Engineer: The target is a DUF4259 domain-containing protein from Burkholderia: MGAWGFEPWGNDESVSWFAKFIKSCNLTMVKDSFDNFNEADEVKYEQIRAACYILQFLAKPYIWQQDEKNGDAKKLLERGVEILGNMINPPNSKWTFLEMWDSEDGIIGSVESQIFELKKCLSEWKA

The starting nanobody, numbered sequentially rather than by an antibody scheme, is: DVQLVESGGGLVQPGGSLRLSCAASESIAGIRLLAWYRQGPGEQRELVAVIFSSGRRIYADSVKGRFTISRDNAKNMVYLLMSNLRPEDTAVYYCNRDVNSPWGQGTQVTVSS

Modelled complex:
């Protein structure tokens, strides 16, 4: 068994298992959520929040690595940080996420936590 | 592009404290988040702390309760107050706003007895 660490992703057997798991999943819906995002469509905000939650766990170098049909994980993470950021700091009046939630501190805090988790994932990918 | 320059690093004993500074070349008042990262020898860069324009602060589990991030919009400064330092905190520390923004040279923190 090829091994280089004690974590679940620190060996060949576990990494192979993750690769098979990702290929068995239909994750194109995640990529499609980003591709079809439009700030004028309020339904898309919550769809992006759900897609970003999935990314937070799966968009890791040792899991997502070589499955190109689901999209480039680094690009998806960057896009997610951008969209989530604009939702709570709108660049213009077309972004209505805060109005939908009456600018409640709870929803802002939830999105901020998502941004942190995505940036944490992103830092694990090599530049 | 906003340039961010780190300073304040040094050699400190375990249990000691340091305050890192990050000077911005332009106003940071409109920047929605600012962050500190660190990179230890032979390691990947890891996110340490984020401060949002709302004032909310979020930390990596490894530094919670020991590190405090802050920002001073009037001075265009971001700070990282590090206390109860441990040898595993030894790293080059960087501040940044976005993954795609250029990295500065960082500031070296060495925790050694």
């Amino acid at each position: 068994m090829g091994a280089w660490g004690f974590e679940p992703w620190g060996n060949d057997e576990s990494v192979s298992w993750f690769a098979k798991f990702i290929k068995s999943c239909n994750l194109t819906m995640v990529k499609d959520s980003f591709d079809n995002f439009n700030e004028a469509d309020e339904v898309k905000y919550e769809q992006i929040r759900a897609a970003c939650y999935i990314l937070q766990f799966l968009a890791k170098p040792y899991i997502w690595q070589q499955d190109e049909k689901n999209g480039d994980a680094k690009k998806l993470l960057e896009r997610g940080v951008e969209i989530l950021g604009n939702m709570i700091n709108p660049p213009n009046s077309k972004w209505t996420f805060l109005e939908m939630w009456d600018s409640e501190d709870g929803i802002i805090g939830s999105v901020e936590s998502q941004i942190f988790e995505l940036k944490k994932c992103l830092s694990e990918w090599k530049a | 592009d906003v340039q961010l320059v780190e300073s304040g690093g040094g050699l400190v004993q375990p249990g000691g404290s340091l305050r890192l500074s990050c000077a911005a070349s332009e106003s940071i008042a409109g920047i929605r988040l600012l962050a500190w990262y660190r990179q230890g020898p032979g390691e990947q860069r890891e996110l340490v702390a984020v401060i949002f324009s709302s004032g909310r602060r979020i930390y990596a589990d490894s530094v919670k309760g020991r590190f405090t991030i802050s920002r001073d919009n009037a001075k265009n400064m971001v700070y990282l107050l590090m206390s109860n330092l441990r040898p595993e905190d030894t790293a080059v520390y960087y501040c940044n706003r976005d993954v795609n923004s250029p990295w500065g040279q960082g500031t070296q923190v060495t925790v050694s007895s």

Analyst: All structures and binding effects discussed here are computed predictions, not experimental measurements.

Engineer: The first variant is p.Arg32Leu + p.Phe52Gly. In the binder, Arg32 of CDR1 rests against target Gly85 and Asn89, and Phe52 of CDR2 against target Glu112 and Ile115. What happens?

Analyst: Computed binding goes down, so the starting design remains the parent. The variant has no reliable placement on the target. Removing the ring probably leaves a gap, though either substitution could be responsible.

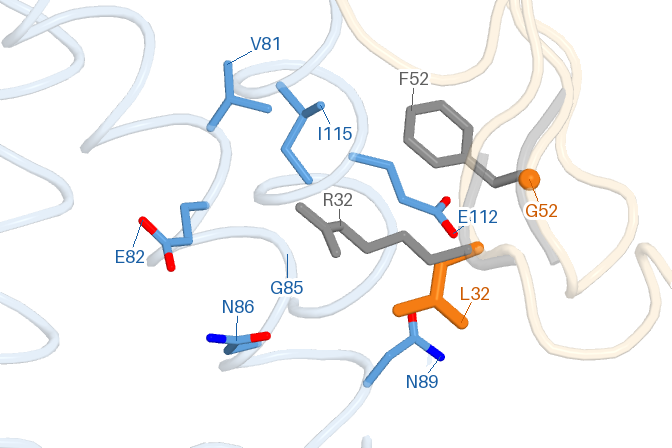
The p.Arg32Leu + p.Phe52Gly variant is laid onto the parent's pose, with old side chains gray, new ones orange and target residues, including Gly85, Asn89, Glu112 and Ile115, blue. Here and below, any dashes link polar atoms that lie close in one sampled model; the text counts only contacts that most of the models share.

Engineer: What about p.Leu33Arg? That CDR1 leucine lies against target Lys119.

Analyst: Computed binding goes down, and the parent stays. The pose is uncertain, but a likely problem is that arginine brings a positive charge next to the target's lysine.

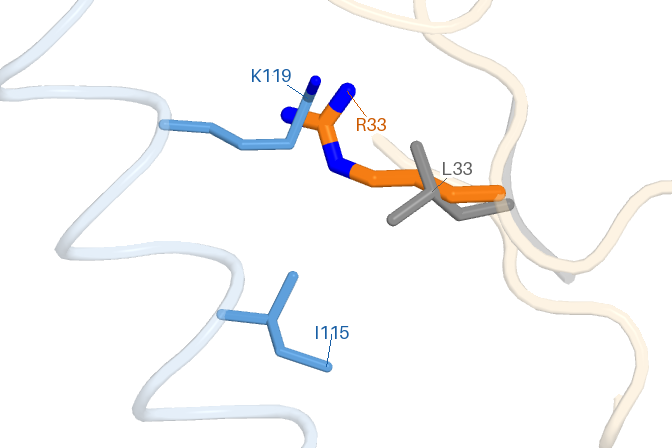
The p.Leu33Arg variant is overlaid on the parent's pose beside target Ile115 and Lys119.

Engineer: In CDR2, Ser54 hydrogen-bonds to target Glu112. How does p.Ser54Arg fare?

Analyst: Computed binding goes up sharply, making this the new parent. Arg54 forms salt bridges with target Asp105 and Glu112 and lies along Ile108 and Glu112, while binder Arg56 stops packing against target Gly109. A long, positive side chain seems to suit this acidic patch, reaching residues that serine cannot.

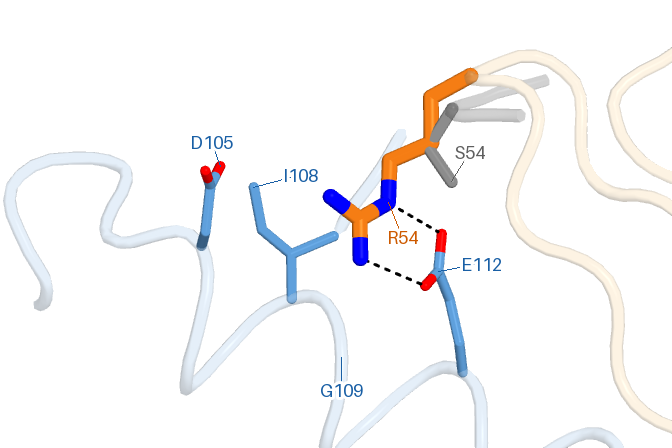
The p.Ser54Arg substitution is shown with target Asp105, Ile108, Gly109 and Glu112.

Engineer: Next is p.Arg32Val + p.Phe52Asn. In this parent, binder Arg32 touches target Gly85 and Asn89 and also hydrogen-bonds to Asn86. Binder Phe52 still meets target Glu112 and Ile115.

Analyst: Computed binding goes down a long way, and no dependable pose emerges. Valine cannot supply arginine's hydrogen bond, and asparagine is a small, polar replacement for a phenyl ring, so both may contribute.

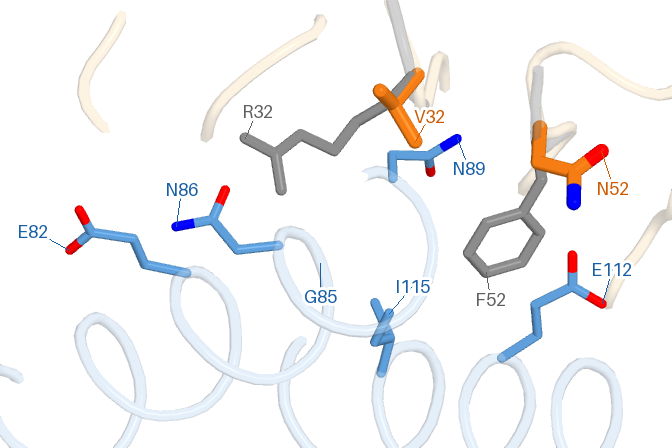
The p.Arg32Val + p.Phe52Asn variant is placed on the parent's pose near target Asn86, Asn89, Glu112 and Ile115.

Engineer: And p.Val50Asn + p.Phe52His? Both are in CDR2, where the valine contacts target Phe116 and the phenylalanine contacts target Glu112 and Ile115.

Analyst: That pair sends computed binding steeply down. The new contacts are unresolved. My inference is that polar side chains are poor partners for target Ile115 and Phe116, because burying them costs hydrogen bonds to water.

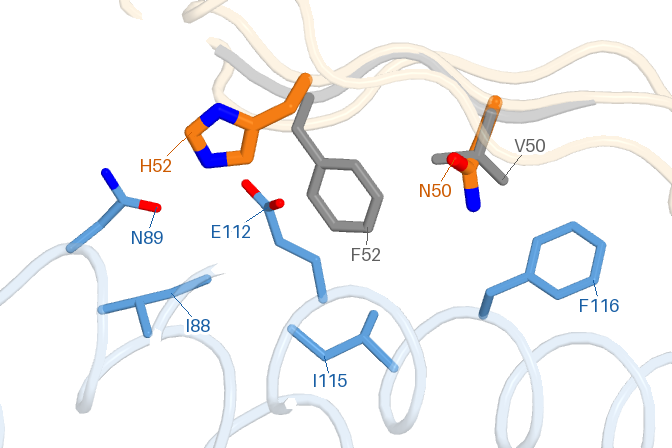
The p.Val50Asn + p.Phe52His variant is superimposed on the parent's pose with target Glu112, Ile115 and Phe116.

Engineer: Binder Tyr59, also in CDR2, only grazes target Phe116. What does p.Tyr59Val do?

Analyst: Computed binding is essentially unchanged, and the parent keeps its tyrosine. Valine makes similarly faint contact, which suggests that the ring here adds little to the interface.

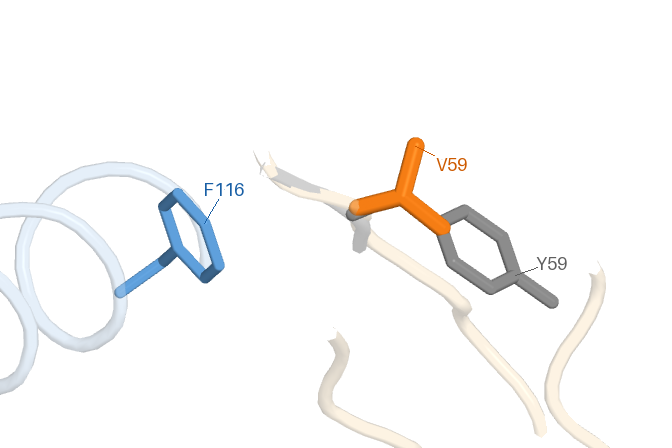
The p.Tyr59Val substitution appears with target Phe116.

Engineer: Consider p.Arg32His + p.Arg56Ile. Binder Arg32 meets target Gly85, Asn86 and Asn89. Arg56, in CDR2, packs and forms a salt bridge with target Glu112, and hydrogen-bonds to Ser113 and the Gly109 backbone.

Analyst: Computed binding goes down heavily, with no convincing bound arrangement. Isoleucine can make none of those polar interactions and histidine has less reach than arginine, but their effects cannot be separated.

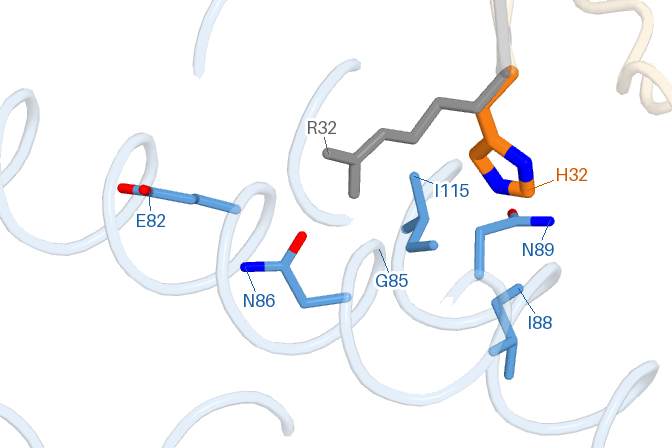
The p.Arg32His substitution is shown on the parent's pose near target Gly85, Asn86 and Asn89.

Engineer: What follows from p.Leu33Thr + p.Phe52Met? The leucine sits against target Lys119, and the phenylalanine against target Glu112 and Ile115.

Analyst: Computed binding goes far down, and the binder's placement is unclear. Threonine offers less nonpolar surface than leucine, while methionine is hydrophobic but lacks a flat, rigid face. Either could loosen the fit.

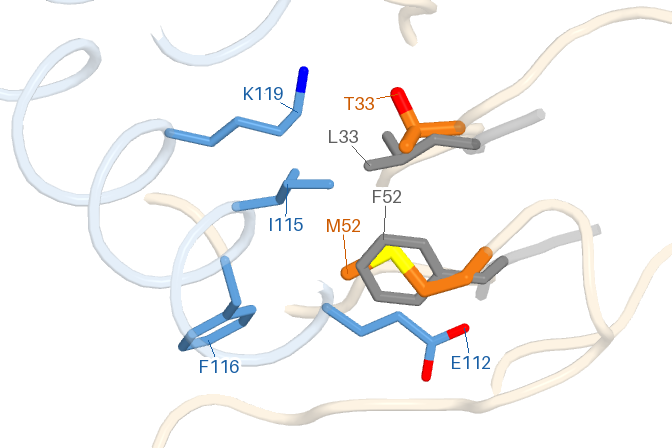
The p.Leu33Thr + p.Phe52Met substitutions appear with target Glu112, Ile115, Phe116 and Lys119.

Engineer: Then comes p.Arg32Asp + p.Phe52Arg, replacing the arginine at target Gly85, Asn86 and Asn89 and the ring at target Glu112 and Ile115.

Analyst: Computed binding goes down by a wide margin. Without a trustworthy pose, I can only suggest that aspartate is too short or is repelled by nearby target Glu82, and that arginine fits poorly against target Ile115.

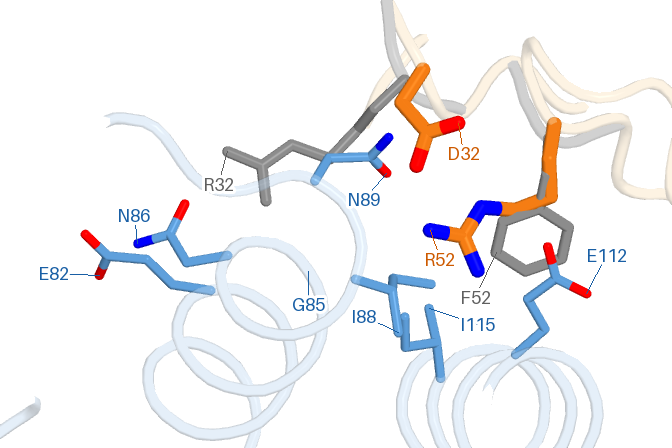
The p.Arg32Asp + p.Phe52Arg variant is overlaid on the parent's pose with target Glu82, Asn86, Glu112 and Ile115.

Engineer: How about p.Phe52Tyr alone? It adds a hydroxyl to the ring that contacts target Glu112 and Ile115.

Analyst: Computed binding goes down sharply, and here a single substitution is responsible. No pose is well supported. The ring may occupy a snug site with no room or partner for a hydroxyl.

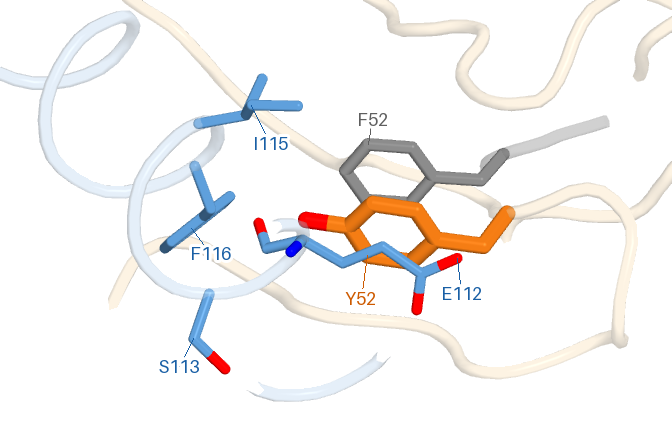
The p.Phe52Tyr substitution is shown among target Glu112, Ser113, Ile115 and Phe116.

Engineer: Binder Arg54 has salt bridges to target Asp105 and Glu112 and lies along Ile108. What happens with p.Arg54Tyr?

Analyst: Computed binding goes down greatly, so arginine stays. Tyrosine touches and hydrogen-bonds to target Glu112, but the salt bridges and the Ile108 contact disappear. Binder Arg56 also loses its hydrogen bonds to target Gly109 and Ser113, though binder Val99 gains contact with target Ser123. Bulk apparently cannot replace arginine's charge and flexible reach.

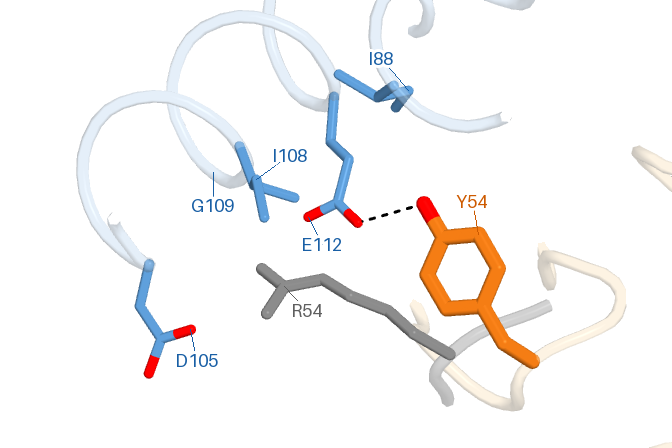
The p.Arg54Tyr substitution appears beside target Asp105, Ile108 and Glu112.

Engineer: Next is p.Arg32Lys + p.Val99Glu. The arginine contacts target Gly85, Asn86 and Asn89, and the valine, in CDR3, rests on target Leu122.

Analyst: Computed binding holds about level, so neither is carried forward. Binder Lys32 keeps the target Asn86 and Asn89 contacts and adds a hydrogen bond to the Asn89 backbone, but leaves Gly85. Binder Glu99 still touches target Leu122 and forms a salt bridge with Lys119. The cost of stripping water from those charges may offset the gain.

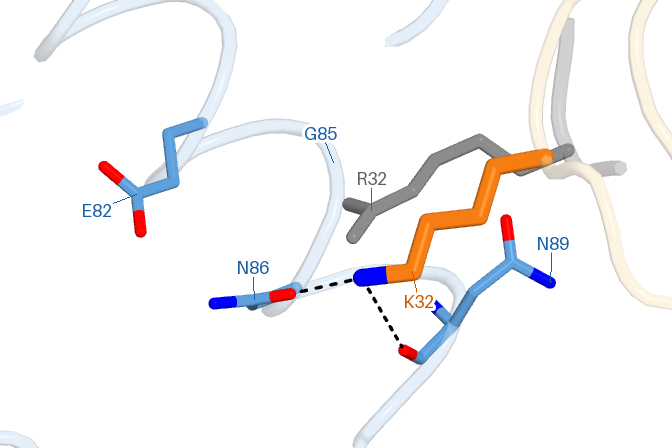
The p.Arg32Lys substitution is shown with target Glu82, Gly85, Asn86 and Asn89.

Engineer: And p.Phe52Val + p.Arg54Tyr? The ring meets target Glu112 and Ile115, while the arginine engages target Asp105, Ile108 and Glu112.

Analyst: Computed binding goes steeply down, with no settled pose. Tyr54 is already costly alone, so the valine's share is unknown, although it probably fills less of the site than phenylalanine.

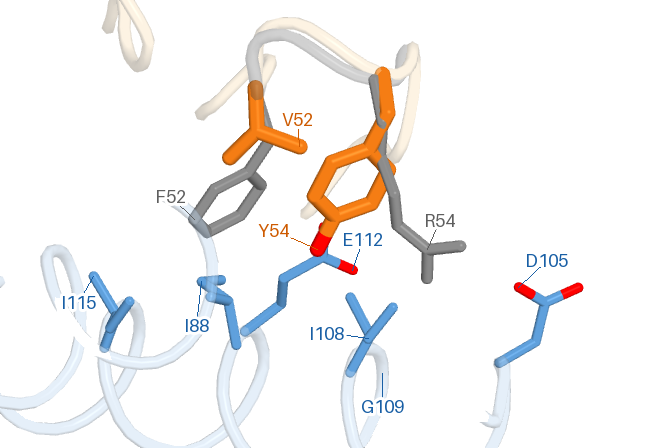
The p.Phe52Val + p.Arg54Tyr variant is laid onto the parent's pose near target Asp105, Ile108, Glu112 and Ile115.

Engineer: What about p.Arg32Lys + p.Leu33Met in CDR1? The arginine touches target Gly85, Asn86 and Asn89, and the leucine touches target Lys119.

Analyst: Computed binding goes up, and this variant becomes the parent. Lys32 preserves the arginine's contacts, while Met33 reaches target Ile115 as well as Lys119. Binder Val50 also picks up target Lys119, although binder Arg54 loses its salt bridge to target Asp105. Methionine's broader packing is a plausible explanation, but neither substitution appears alone.

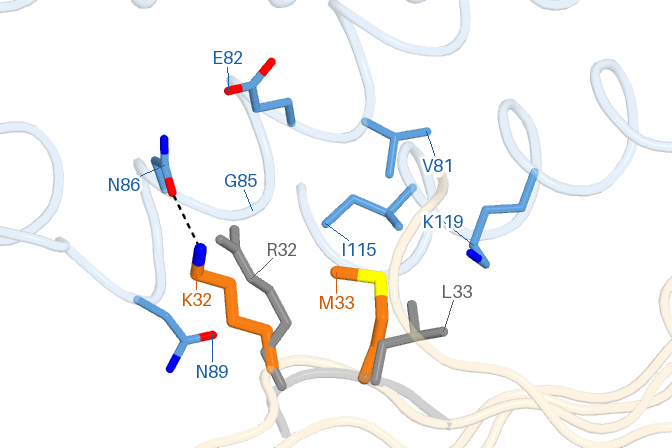
The p.Arg32Lys + p.Leu33Met substitutions appear with target Gly85, Asn86, Asn89, Ile115 and Lys119.

Engineer: Now take p.Tyr59Val + p.Ser101Gly. The tyrosine just brushes target Phe116, and the serine, in CDR3, has no consistent contact with the target.

Analyst: With this pair computed binding goes up, and both join the parent. Val59 remains marginal and Gly101 makes no lasting contact, so their own contacts do not explain the gain. Elsewhere, binder Tyr37 gains packing against target Ser123, and binder Val99 against target Glu82. Since p.Tyr59Val alone is neutral on an earlier parent, glycine may be letting CDR3 settle differently, but a joint effect is also possible.

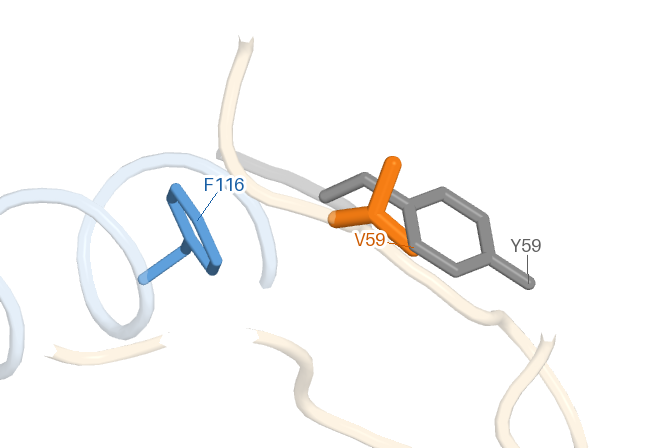
The p.Tyr59Val substitution is drawn beside target Phe116.

Engineer: How does p.Phe52Tyr + p.Arg56Val fare? The ring lies against target Glu112 and Ile115, and the arginine bonds to target Gly109, Glu112 and Ser113.

Analyst: Computed binding goes far down, and the parent stands. The bound geometry is uncertain. Tyr52 is damaging alone on an earlier parent, and valine cannot reproduce arginine's salt bridge or hydrogen bonds, which may add to the loss.

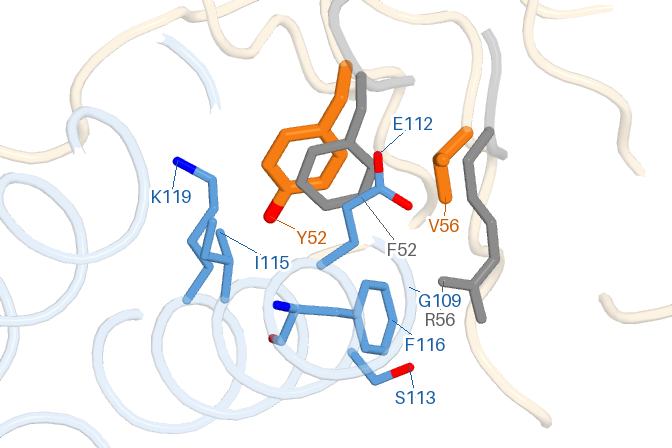
The p.Phe52Tyr + p.Arg56Val variant is overlaid on the parent's pose with target Gly109, Glu112, Ser113 and Ile115.

Engineer: Which design is best overall?

Analyst: The one carrying p.Arg32Lys + p.Leu33Met + p.Ser54Arg + p.Tyr59Val + p.Ser101Gly. Its computed binding is far above the starting design's, and its interface is predicted with confidence.

Its sequence is: DVQLVESGGGLVQPGGSLRLSCAASESIAGIKMLAWYRQGPGEQRELVAVIFSRGRRIVADSVKGRFTISRDNAKNMVYLLMSNLRPEDTAVYYCNRDVNGPWGQGTQVTVSS

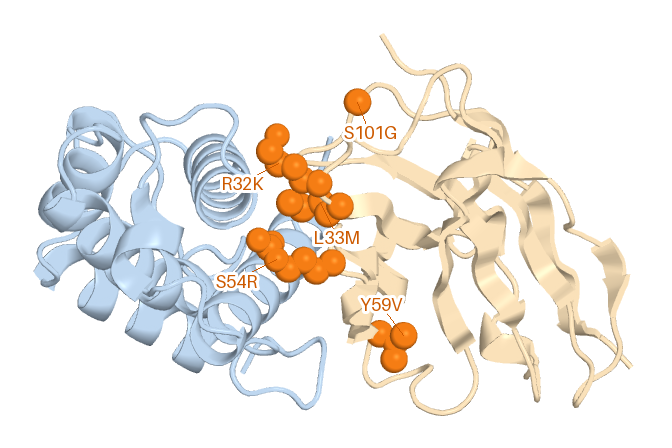
The whole final complex shows the target in pale blue and the binder in pale orange, with side chains that differ from the start as orange spheres.

Engineer: What does this target want from a binder?

Analyst: The predictions favor nonpolar packing along the target helix bearing Ile115, Phe116 and Lys119, supplied by binder Met33, Val50, Phe52, Ile58 and framework Leu47. Phe52 looks especially worth keeping, since every variant that replaces it lowers computed binding, even tyrosine alone.

Beside that core, they favor long, positive side chains facing the target's acidic region. Binder Arg54 gives the clearest gain, although in the final model its salt bridges are gone, and it touches target Ile108 and hydrogen-bonds to the Ile88 backbone. Reach may therefore matter as well as charge. Binder Arg56 holds the salt bridge to target Glu112, though it is never changed alone.

Around the edges, arginine or lysine at binder position 32 suits target Gly85, Asn86 and Asn89, and binder Ser53 hydrogen-bonds to that same Asn89. Binder Val99 ends up against target Glu78, Val81 and Glu82. Binder Tyr37 and the Asp98 backbone hydrogen-bond to target Lys119, and binder Gln44 to the target's Glu124 backbone.

The predictions argue against arginine at binder position 33 and tyrosine at 52 or 54. Less directly, from paired substitutions, they also discourage small or polar residues in the nonpolar core and short side chains at binder positions 32 and 56.